What does a nanobody need in order to hold a surface that is greasy in the middle and charged around the edges? The target is the sporulation inhibitor of replication protein SirA from Alkalibacillus. Its site sets Phe17, Val23, Phe27, Leu40 and Val44 beside charged Lys20, Arg26 and Asp37, so a binder must fill the oily part while answering the charges. Every structure here is a model, and every verdict on binding is a prediction drawn from a computed score of the modelled interface, not a measurement. Residues are numbered sequentially along each chain, not by an antibody scheme.

Target sequence: MYQYSLYFVKPDYVNDFYYKVDVLYRFLKQCHDNILDEQLISTVLDQPSFMHFIQAWAYYDQSHQYLAQLDQQKVVLHKGQEQIVVTGNDEAINVYTQSFSQLEHVLFPWLKQWNPRTFIVNYDTLECGWILPLTNRAFDITI

Starting nanobody: EVQLVESGGGVVQPGGSLRLSCVASRIDISDWTMAWYRQTPGNQRDWLATIFSDWVHIYADSVKGRFTVSRDNAKNTVYLQMNSLRPEDTALYYCRDTDNGYWGQGTLVTVSS

Modelled complex:
């Protein structure tokens, strides 16, 4: 399974980091490696609530195409042989999928509505990016 | 070997200003995230400010509005402009390259009435 970490950048900093993906990645890697001060992290990132994340997803997925099982600090989503595991900590929501395509089809539609400032990282493949593309208009204004 | 050397510390009255400098050698700081910390005796180092790029600066609540971080890439130097200084700002001030893990040796700031 592939692990994807979801981070929620505060609105004040989204435009500042939009075209600085490498700078943001290095910051998030340092958060992931637990070497940054908590106040610094909380200044840049919203702290996710695992239960609020799961509740928001459950509200969005009213078709109930996936069966959810809550086990301590994780949720397992089932649809036939397909499985998605979601966990959380103070800095990130971690999603374990069988493919990126599964992540895109299951979670991205509601993530784009629920928190368009989500930044996604796979530390094993060094892939990262924003859930929604931002326009250059806001960036051009600040330069 | 890489070195970060802080300077500009000294004794100042409450309400005064100081500008700290951090000159780097054997590393080009232009692309790296740089930060300022301070430490009082018997305490951990406190984060104060970070400069992620020329455009992105962030500050701890205790110094927001009073301190400004900046850099001059031509001089390979990071600055901390400290205004409206208070006695509680008395500390040893450190520069850090957070991406590469380097620390300076510190410069002492004393704010006394």
């Amino acid at each position: 399974m592939y692990q994807y970490s979801l981070y929620f950048v505060k609105p004040d900093y989204v435009n500042d980091f939009y075209y600085k993906v490498d700078v943001l990645y290095r910051f998030l890697k340092q958060c992931h490696d637990n070497i940054l001060d908590e106040q610094l992290i909380s200044t840049v990132l919203d702290q996710p609530s695992f239960m609020h994340f799961i509740q928001a997803w459950a509200y969005y997925d009213q078709s109930h195409q996936y069966l959810a099982q809550l086990d301590q600090q994780k949720v397992v989503l089932h649809k036939g042989q397909e499985q998605i595991v979601v966990t959380g900590n103070d800095e990130a929501i971690n999603v374990y999928t069988q493919s990126f395509s599964q992540l895109e089809h299951v979670l991205f539609p509601w993530l784009k509505q629920w928190n368009p400032r989500t930044f996604i990282v796979n530390y094993d493949t060094l892939e990262c990016g924003w859930i929604l593309p931002l326009t250059n208009r806001a960036f051009d204004i600040t330069i | 070997e890489v070195q970060l050397v802080e300077s500009g510390g000294g004794v100042v009255q409450p309400g005064g200003s100081l500008r700290l400098s951090c000159v780097a050698s054997r590393i080009d700081i232009s692309d790296w995230t740089m930060a300022w910390y301070r430490q009082t005796p018997g305490n951990q180092r406190d984060w104060l400010a970070t400069i992620f790029s020329d455009w992105v600066h962030i500050y701890a609540d205790s110094v927001k509005g009073r301190f400004t971080v900046s850099r001059d890439n031509a001089k390979n130097t990071v600055y901390l402009q400290m205004n409206s200084l208070r006695p509680e700002d008395t500390a040893l001030y450190y520069c850090r390259d957070t991406d590469n893990g380097y620390w300076g040796q510190g410069t002492l700031v004393t704010v006394s009435s």

How does the starting design meet this site? In CDR2, the binder's Phe52 lies against target Phe17, Val23, Phe27 and Val44, and its Ile58 against Tyr13, Leu40 and Thr43. In CDR3, Asp99 forms a salt bridge with Arg26 and a hydrogen bond to Gln30. The framework residues Tyr37 and Trp47 cover Asp37 and its surroundings. This design is the first parent.

What happens when two CDR2 residues change together, p.Trp55Asn and p.Ile58Trp? Computed binding goes down sharply, and the parent stays. Trp55 only grazes Lys20, but Ile58 sits among Tyr13, Leu40 and Thr43. The variant has no reliably modelled placement, so its new contacts can't be read. Perhaps the bulk of Trp58 is too much for the space Ile58 fills.

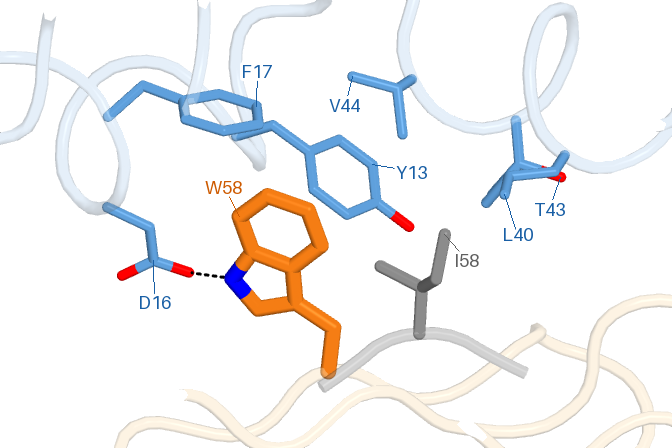
Close-up of p.Ile58Trp, old side chain gray and new one orange, with target residues including Tyr13, Leu40 and Thr43 in blue. These views use one predicted model apiece and draw its polar contacts as dashes; the discussion ignores those that don't recur across predictions.

What do p.Asp31Tyr in CDR1, p.Phe52Leu in CDR2 and p.Thr98Asp in CDR3 do as a set? Predicted binding is greatly improved, and all three replacements carry forward into a new parent. Tyr31 keeps the backbone hydrogen bond to Arg26, Leu52 still touches Phe17 and Phe27, and Asp98 now lies against Leu36. Thr33 gains hydrogen bonds to Arg26 and Gln30. Swapping Asp31 for a neutral residue doesn't cost the Arg26 bond, plausibly because the backbone makes it. The trial can't say which replacement matters most.

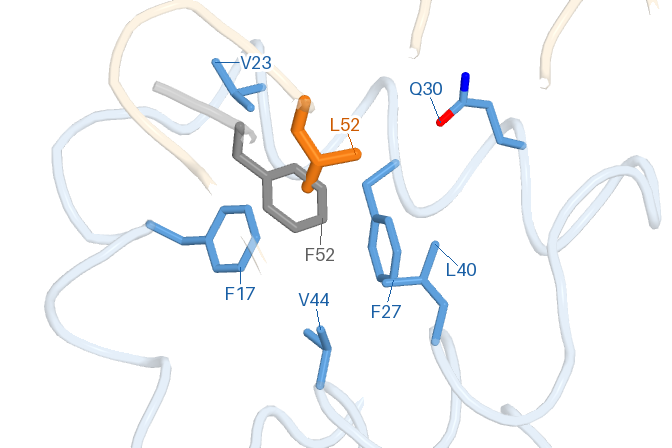
Close-up of p.Phe52Leu, with target residues including Phe17, Val23 and Phe27.

Does extra acid help, with p.Ser30Glu in CDR1 and p.Asp54Glu in CDR2? Predicted binding is unchanged, and the parent stays. Neither position has a steady contact with the target before or after, which fits the flat result.

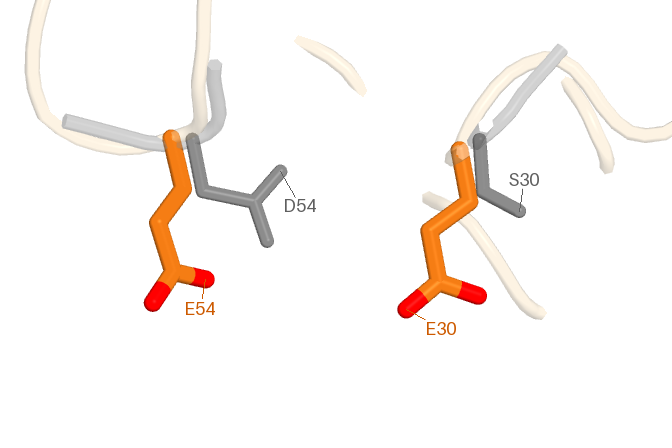
Close-up of p.Ser30Glu and p.Asp54Glu, with no target residue close enough to be drawn.

What if p.Asp54Glu is paired instead with its neighbor, p.Ser53Pro? Computed binding holds level, so neither replacement is kept. Ser53 rests on Val23, whereas Pro53 makes only slight contact with Val23 and Arg26. Glu54 gains a backbone hydrogen bond to Lys20 but comes near Asp22, which has the same charge. Thr33 loses its bond to Arg26. Gains and losses may simply offset each other.

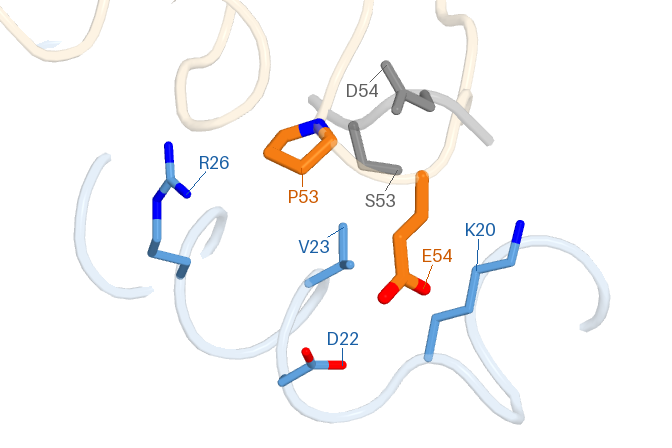
Close-up of p.Asp54Glu and p.Ser53Pro, with target residues Lys20, Asp22, Val23 and Arg26.

Can CDR2 take p.Thr50Tyr along with p.Ser53Asn? Computed binding falls steeply, and the parent stays. Thr50 lies against Leu40 and Ser53 against Val23, while the variant yields no trustworthy pose. A likely reason is size, since Tyr is much larger than Thr, though the pairing leaves this unproven.

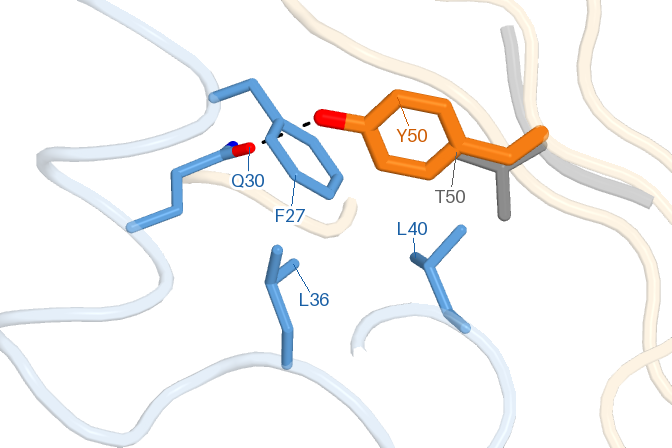
Close-up of p.Thr50Tyr, with target residues Phe27, Gln30, Leu36 and Leu40.

How do p.Ile58Leu and p.Tyr59Ala in CDR2 fare together with p.Asp98Tyr in CDR3? Much worse: predicted binding is strongly reduced, and the parent is retained. Ile58 touches Tyr13, Leu40, Thr43 and Val44, Tyr59 grazes Tyr13 and Thr43, and Asp98 rests on Leu36. No dependable placement emerges for the variant. Leu is about as oily as Ile, so lost greasiness at 58 can't easily explain the drop, and the trial doesn't show which replacement is to blame.

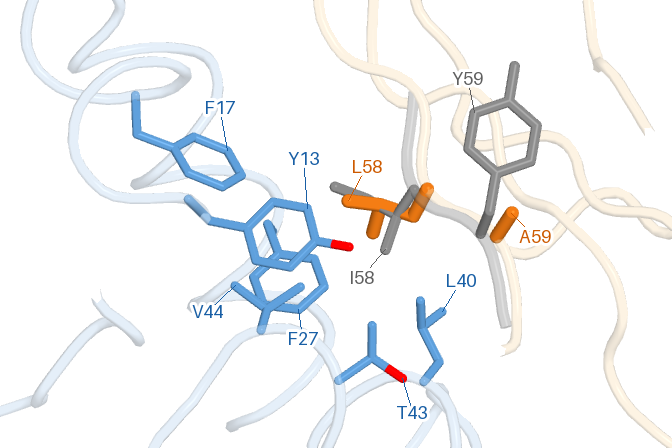
Close-up of p.Ile58Leu and p.Tyr59Ala, with target residues including Tyr13, Leu40, Thr43 and Val44.

What do p.Asp54Glu and p.Trp55Asp, side by side in CDR2, bring? Computed binding goes up, and both replacements join the parent. Glu54 still has no steady contact, while Asp55 stays against Lys20, as Trp55 did. An acid beside a lysine is a favorable pairing of charges, which may account for the gain.

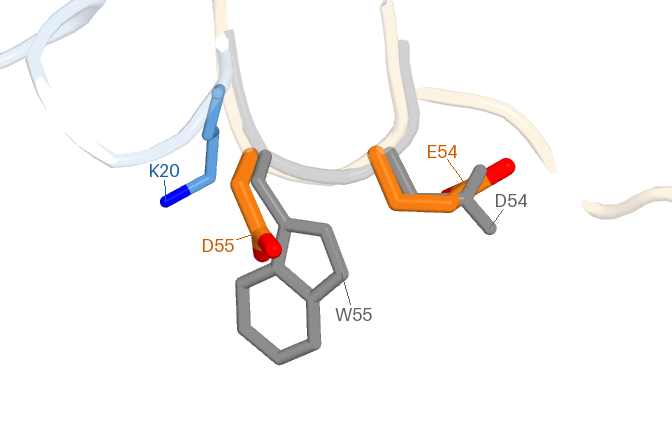
Close-up of p.Trp55Asp and p.Asp54Glu, with target residue Lys20.

Can position 58 turn polar, with p.Ile58Asn next to p.Tyr59Phe? Predicted binding is heavily reduced, and the parent stays. Ile58 has its oily surroundings of Tyr13, Leu40, Thr43 and Val44, and the model finds no convincing pose for the variant. Polar Asn is probably a poor match for this greasy spot.

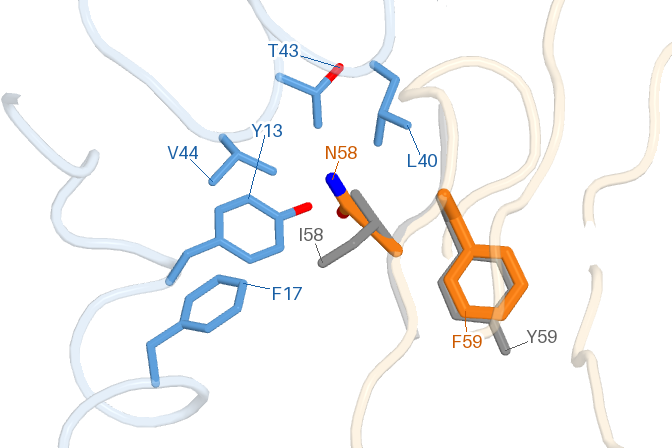
Close-up of p.Ile58Asn and p.Tyr59Phe, the variant laid onto the earlier design's pose, with target residues including Tyr13, Leu40 and Val44.

What if p.Tyr59Phe comes instead with p.Asp99Tyr in CDR3? Computed binding goes down, and the parent is kept. Phe59 grazes Tyr13 and Thr43 just as Tyr59 does. At 99, the salt bridge with Arg26 and the hydrogen bond to Gln30 give way to contact with Gln30 and Ile35, and the bonds from Tyr31 and Thr33 to Arg26 vanish too. The lost polar contacts are a plausible cause.

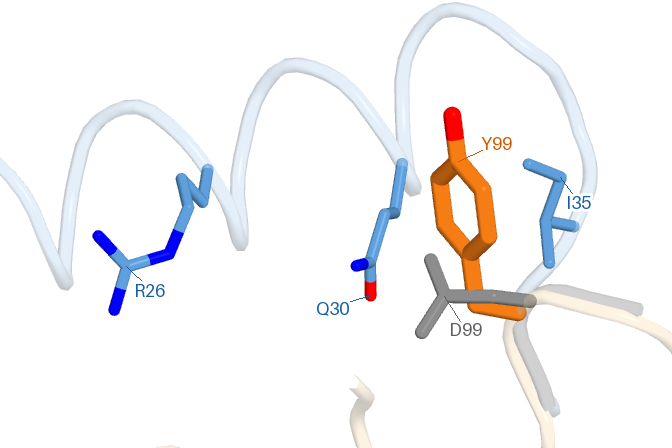
Close-up of p.Asp99Tyr, with target residues Arg26, Gln30 and Ile35.

How do p.Leu52Phe and p.Ser53Asp in CDR2 combine with p.Asp99Val in CDR3? Predicted binding is reduced by a wide margin, and the parent stands. Phe52 touches Val23 and Phe27 but leaves Phe17. Asp53 gains a salt bridge with Lys20, yet Val99 gives up both the salt bridge with Arg26 and the hydrogen bond to Gln30. Val can't replace those polar links, which may outweigh the new one.

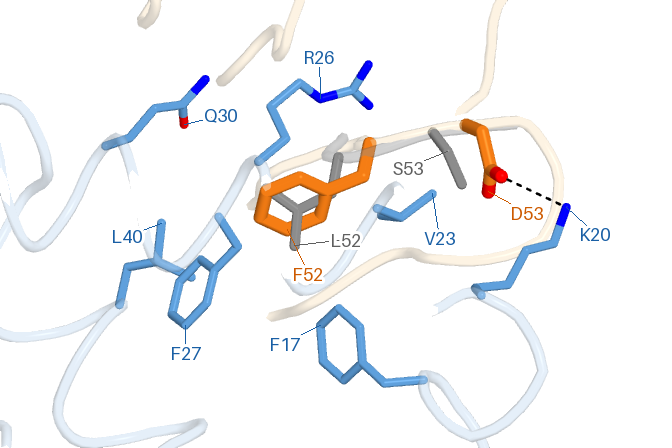
Close-up of p.Leu52Phe and p.Ser53Asp, with target residues including Phe17, Lys20, Val23 and Phe27.

What follows from p.Tyr31Pro in CDR1 with p.Asp98Asn in CDR3? Computed binding declines, and neither replacement is kept. Pro31 loses the backbone hydrogen bond to Arg26 and merely grazes it, and Asn98 has a weaker hold on Leu36 than Asp98. The lost bond may contribute, but the two changes can't be separated.

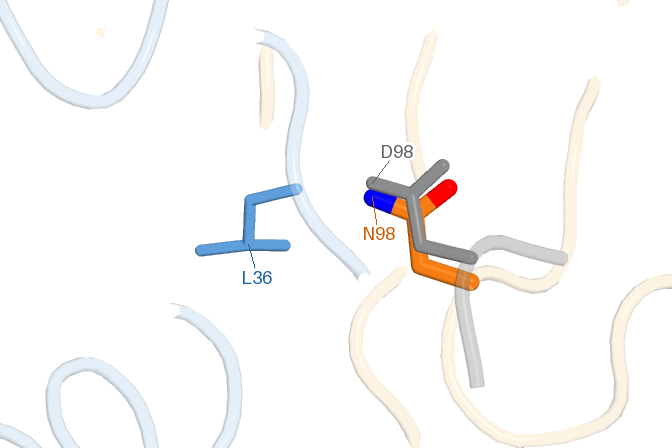
Close-up of p.Asp98Asn, with target residue Leu36.

Can side chains be trimmed, with p.Tyr59Leu in CDR2 and p.Asp99Gly in CDR3? Predicted binding is reduced, and the parent remains. Leu59 keeps the faint touch on Tyr13 and Thr43. Gly99 has no side chain with which to reach Arg26 or Gln30, a likely part of the loss, and the bonds from Tyr31 and Thr33 to Arg26 disappear as well.

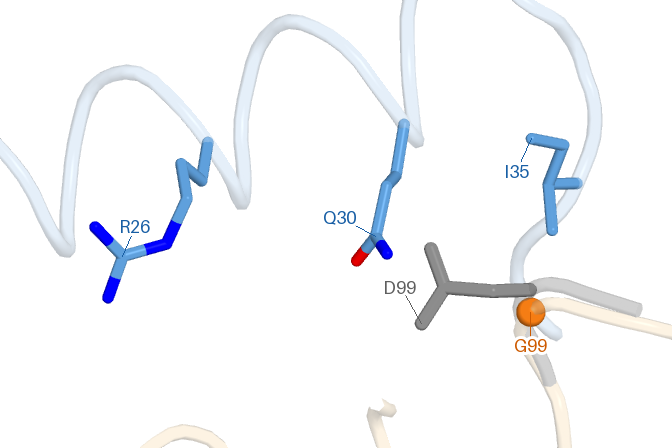
Close-up of p.Asp99Gly, with target residues Arg26, Gln30 and Ile35.

What do p.Thr33Gln in CDR1, p.Ser53Leu in CDR2 and p.Arg96Met in CDR3 change? Predicted binding is unchanged, and the parent stays. Gln33 keeps the hydrogen bond to Gln30 but not the one to Arg26. Leu53 moves from Val23 to Arg26, and Met96 gives up a faint touch on Ile35. Glu54 gains contacts with Lys20 and Val23 while Asp55 loses its own with Lys20, so the shifts may balance.

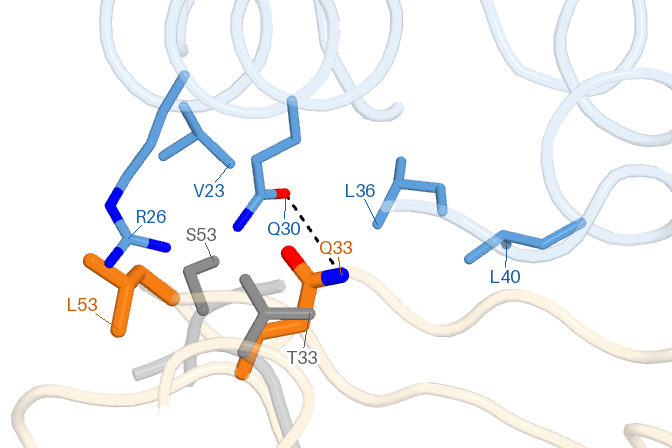
Close-up of p.Thr33Gln and p.Ser53Leu, with target residues including Val23, Arg26 and Gln30.

What becomes of the design with p.Trp32Asn in CDR1 and p.Ser53Pro in CDR2? Computed binding goes up, and both replacements enter the parent. Asn32 grazes Arg26 no more and no less than Trp32, and Pro53 stays on Val23 as Ser53 does. Around them, Leu52 adds Val23, and Glu54 takes over contact with Lys20 from Asp55, including a backbone hydrogen bond. Trp32 seems to add little here, so losing its bulk may cost nothing.

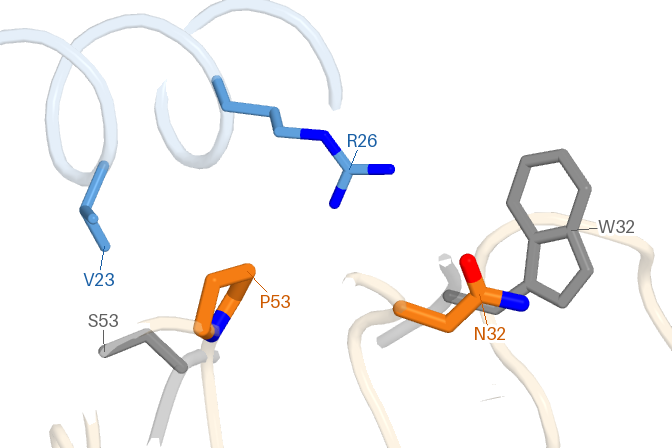
Close-up of p.Ser53Pro and p.Trp32Asn, with target residues Val23 and Arg26.

Does a greasier set suit, with p.Tyr31Met and p.Thr33Val in CDR1 and p.Tyr59Trp in CDR2? Computed binding goes down, and the parent stays. Met31 keeps the backbone hydrogen bond to Arg26 but loses the side-chain contact. Val33 rests on Gln30 without the hydrogen bond Thr33 makes, and Trp59 grazes the same residues as Tyr59. Val's inability to hydrogen-bond through its side chain may be part of the cost.

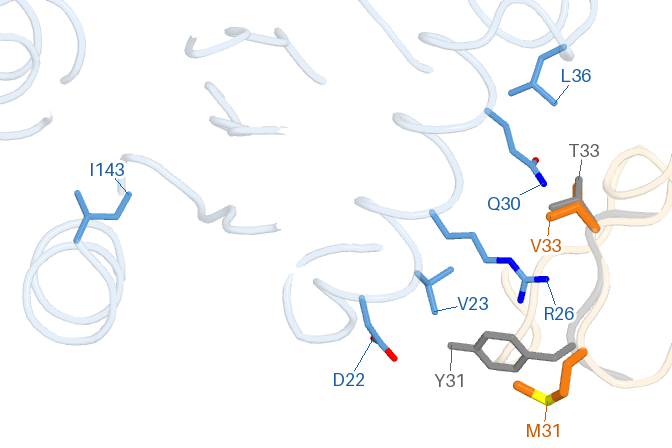
Close-up of p.Tyr31Met and p.Thr33Val, with target residues including Val23, Arg26 and Gln30.

And p.Tyr31Phe in CDR1 with p.Asp99Ser in CDR3? Predicted binding stays level, and the parent is kept. Phe31 only grazes Arg26, and Ser99 loses the salt bridge with Arg26 but keeps the hydrogen bond to Gln30. That surviving polar link may help explain why this pair holds up.

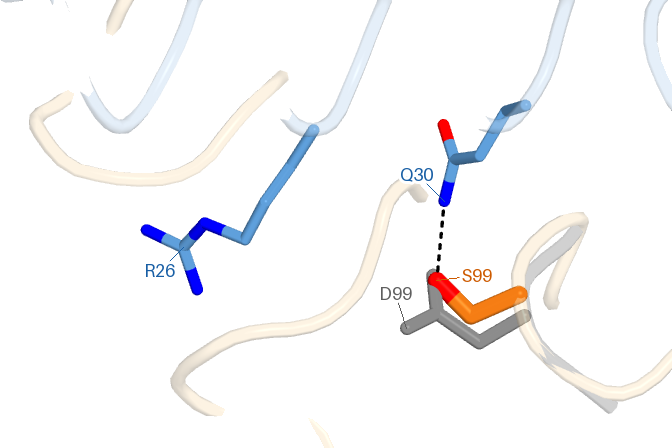
Close-up of p.Asp99Ser, with target residues Arg26 and Gln30.

Which design comes out best? It is the parent formed by p.Trp32Asn and p.Ser53Pro, on top of Tyr31, Leu52, Glu54, Asp55 and Asp98. Its predicted binding is far better than the starting design's.

Best design: EVQLVESGGGVVQPGGSLRLSCVASRIDISYNTMAWYRQTPGNQRDWLATILPEDVHIYADSVKGRFTVSRDNAKNTVYLQMNSLRPEDTALYYCRDDDNGYWGQGTLVTVSS

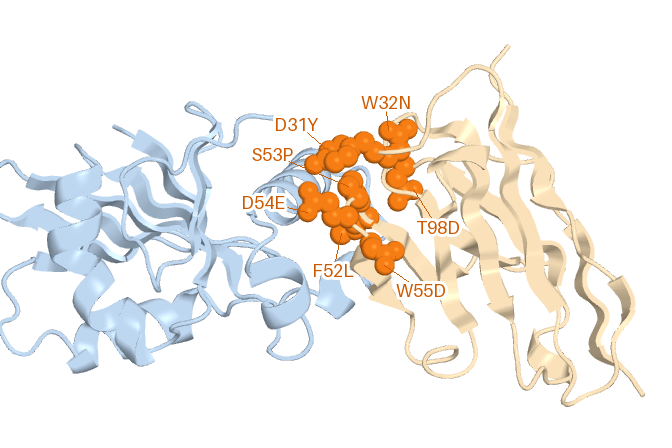
The whole final complex, target pale blue and binder pale orange, with the side chains that differ from the start as orange spheres.

What, then, does this target want from a binder? The predictions favor Ile at 58, against Tyr13, Leu40, Thr43 and Val44: Trp, Leu and Asn all appear in trials that fall sharply, though always with partners. They favor Leu over Phe at 52, facing Phe17, Val23 and Phe27, since binding rises with one swap and falls with the reverse, again in company. Small Thr at 50 looks safer than Tyr.

At 99, a side chain that hydrogen-bonds to Gln30 is favored. Asp does this and also pairs with Arg26, and Ser holds level, while Tyr, Val and Gly all come with losses. At 31, Tyr or Phe seems preferable to Pro or Met, and at 33 a polar Thr or Gln looks better than Val. Near Lys20, acids at 54 and 55 suit the charge, although Glu54 alone shows no clear benefit. Asp98 belongs to the best design, but its contact with Leu36 doesn't explain why.

What is best avoided? Bulk or polarity at 58, bulk at 50, and anything at 99 that gives up the link to Gln30. Positions 32 and 53 look more forgiving, though at 53 Asn and Asp appear only in trials that fail badly. These remain leanings, because no replacement is ever tested alone.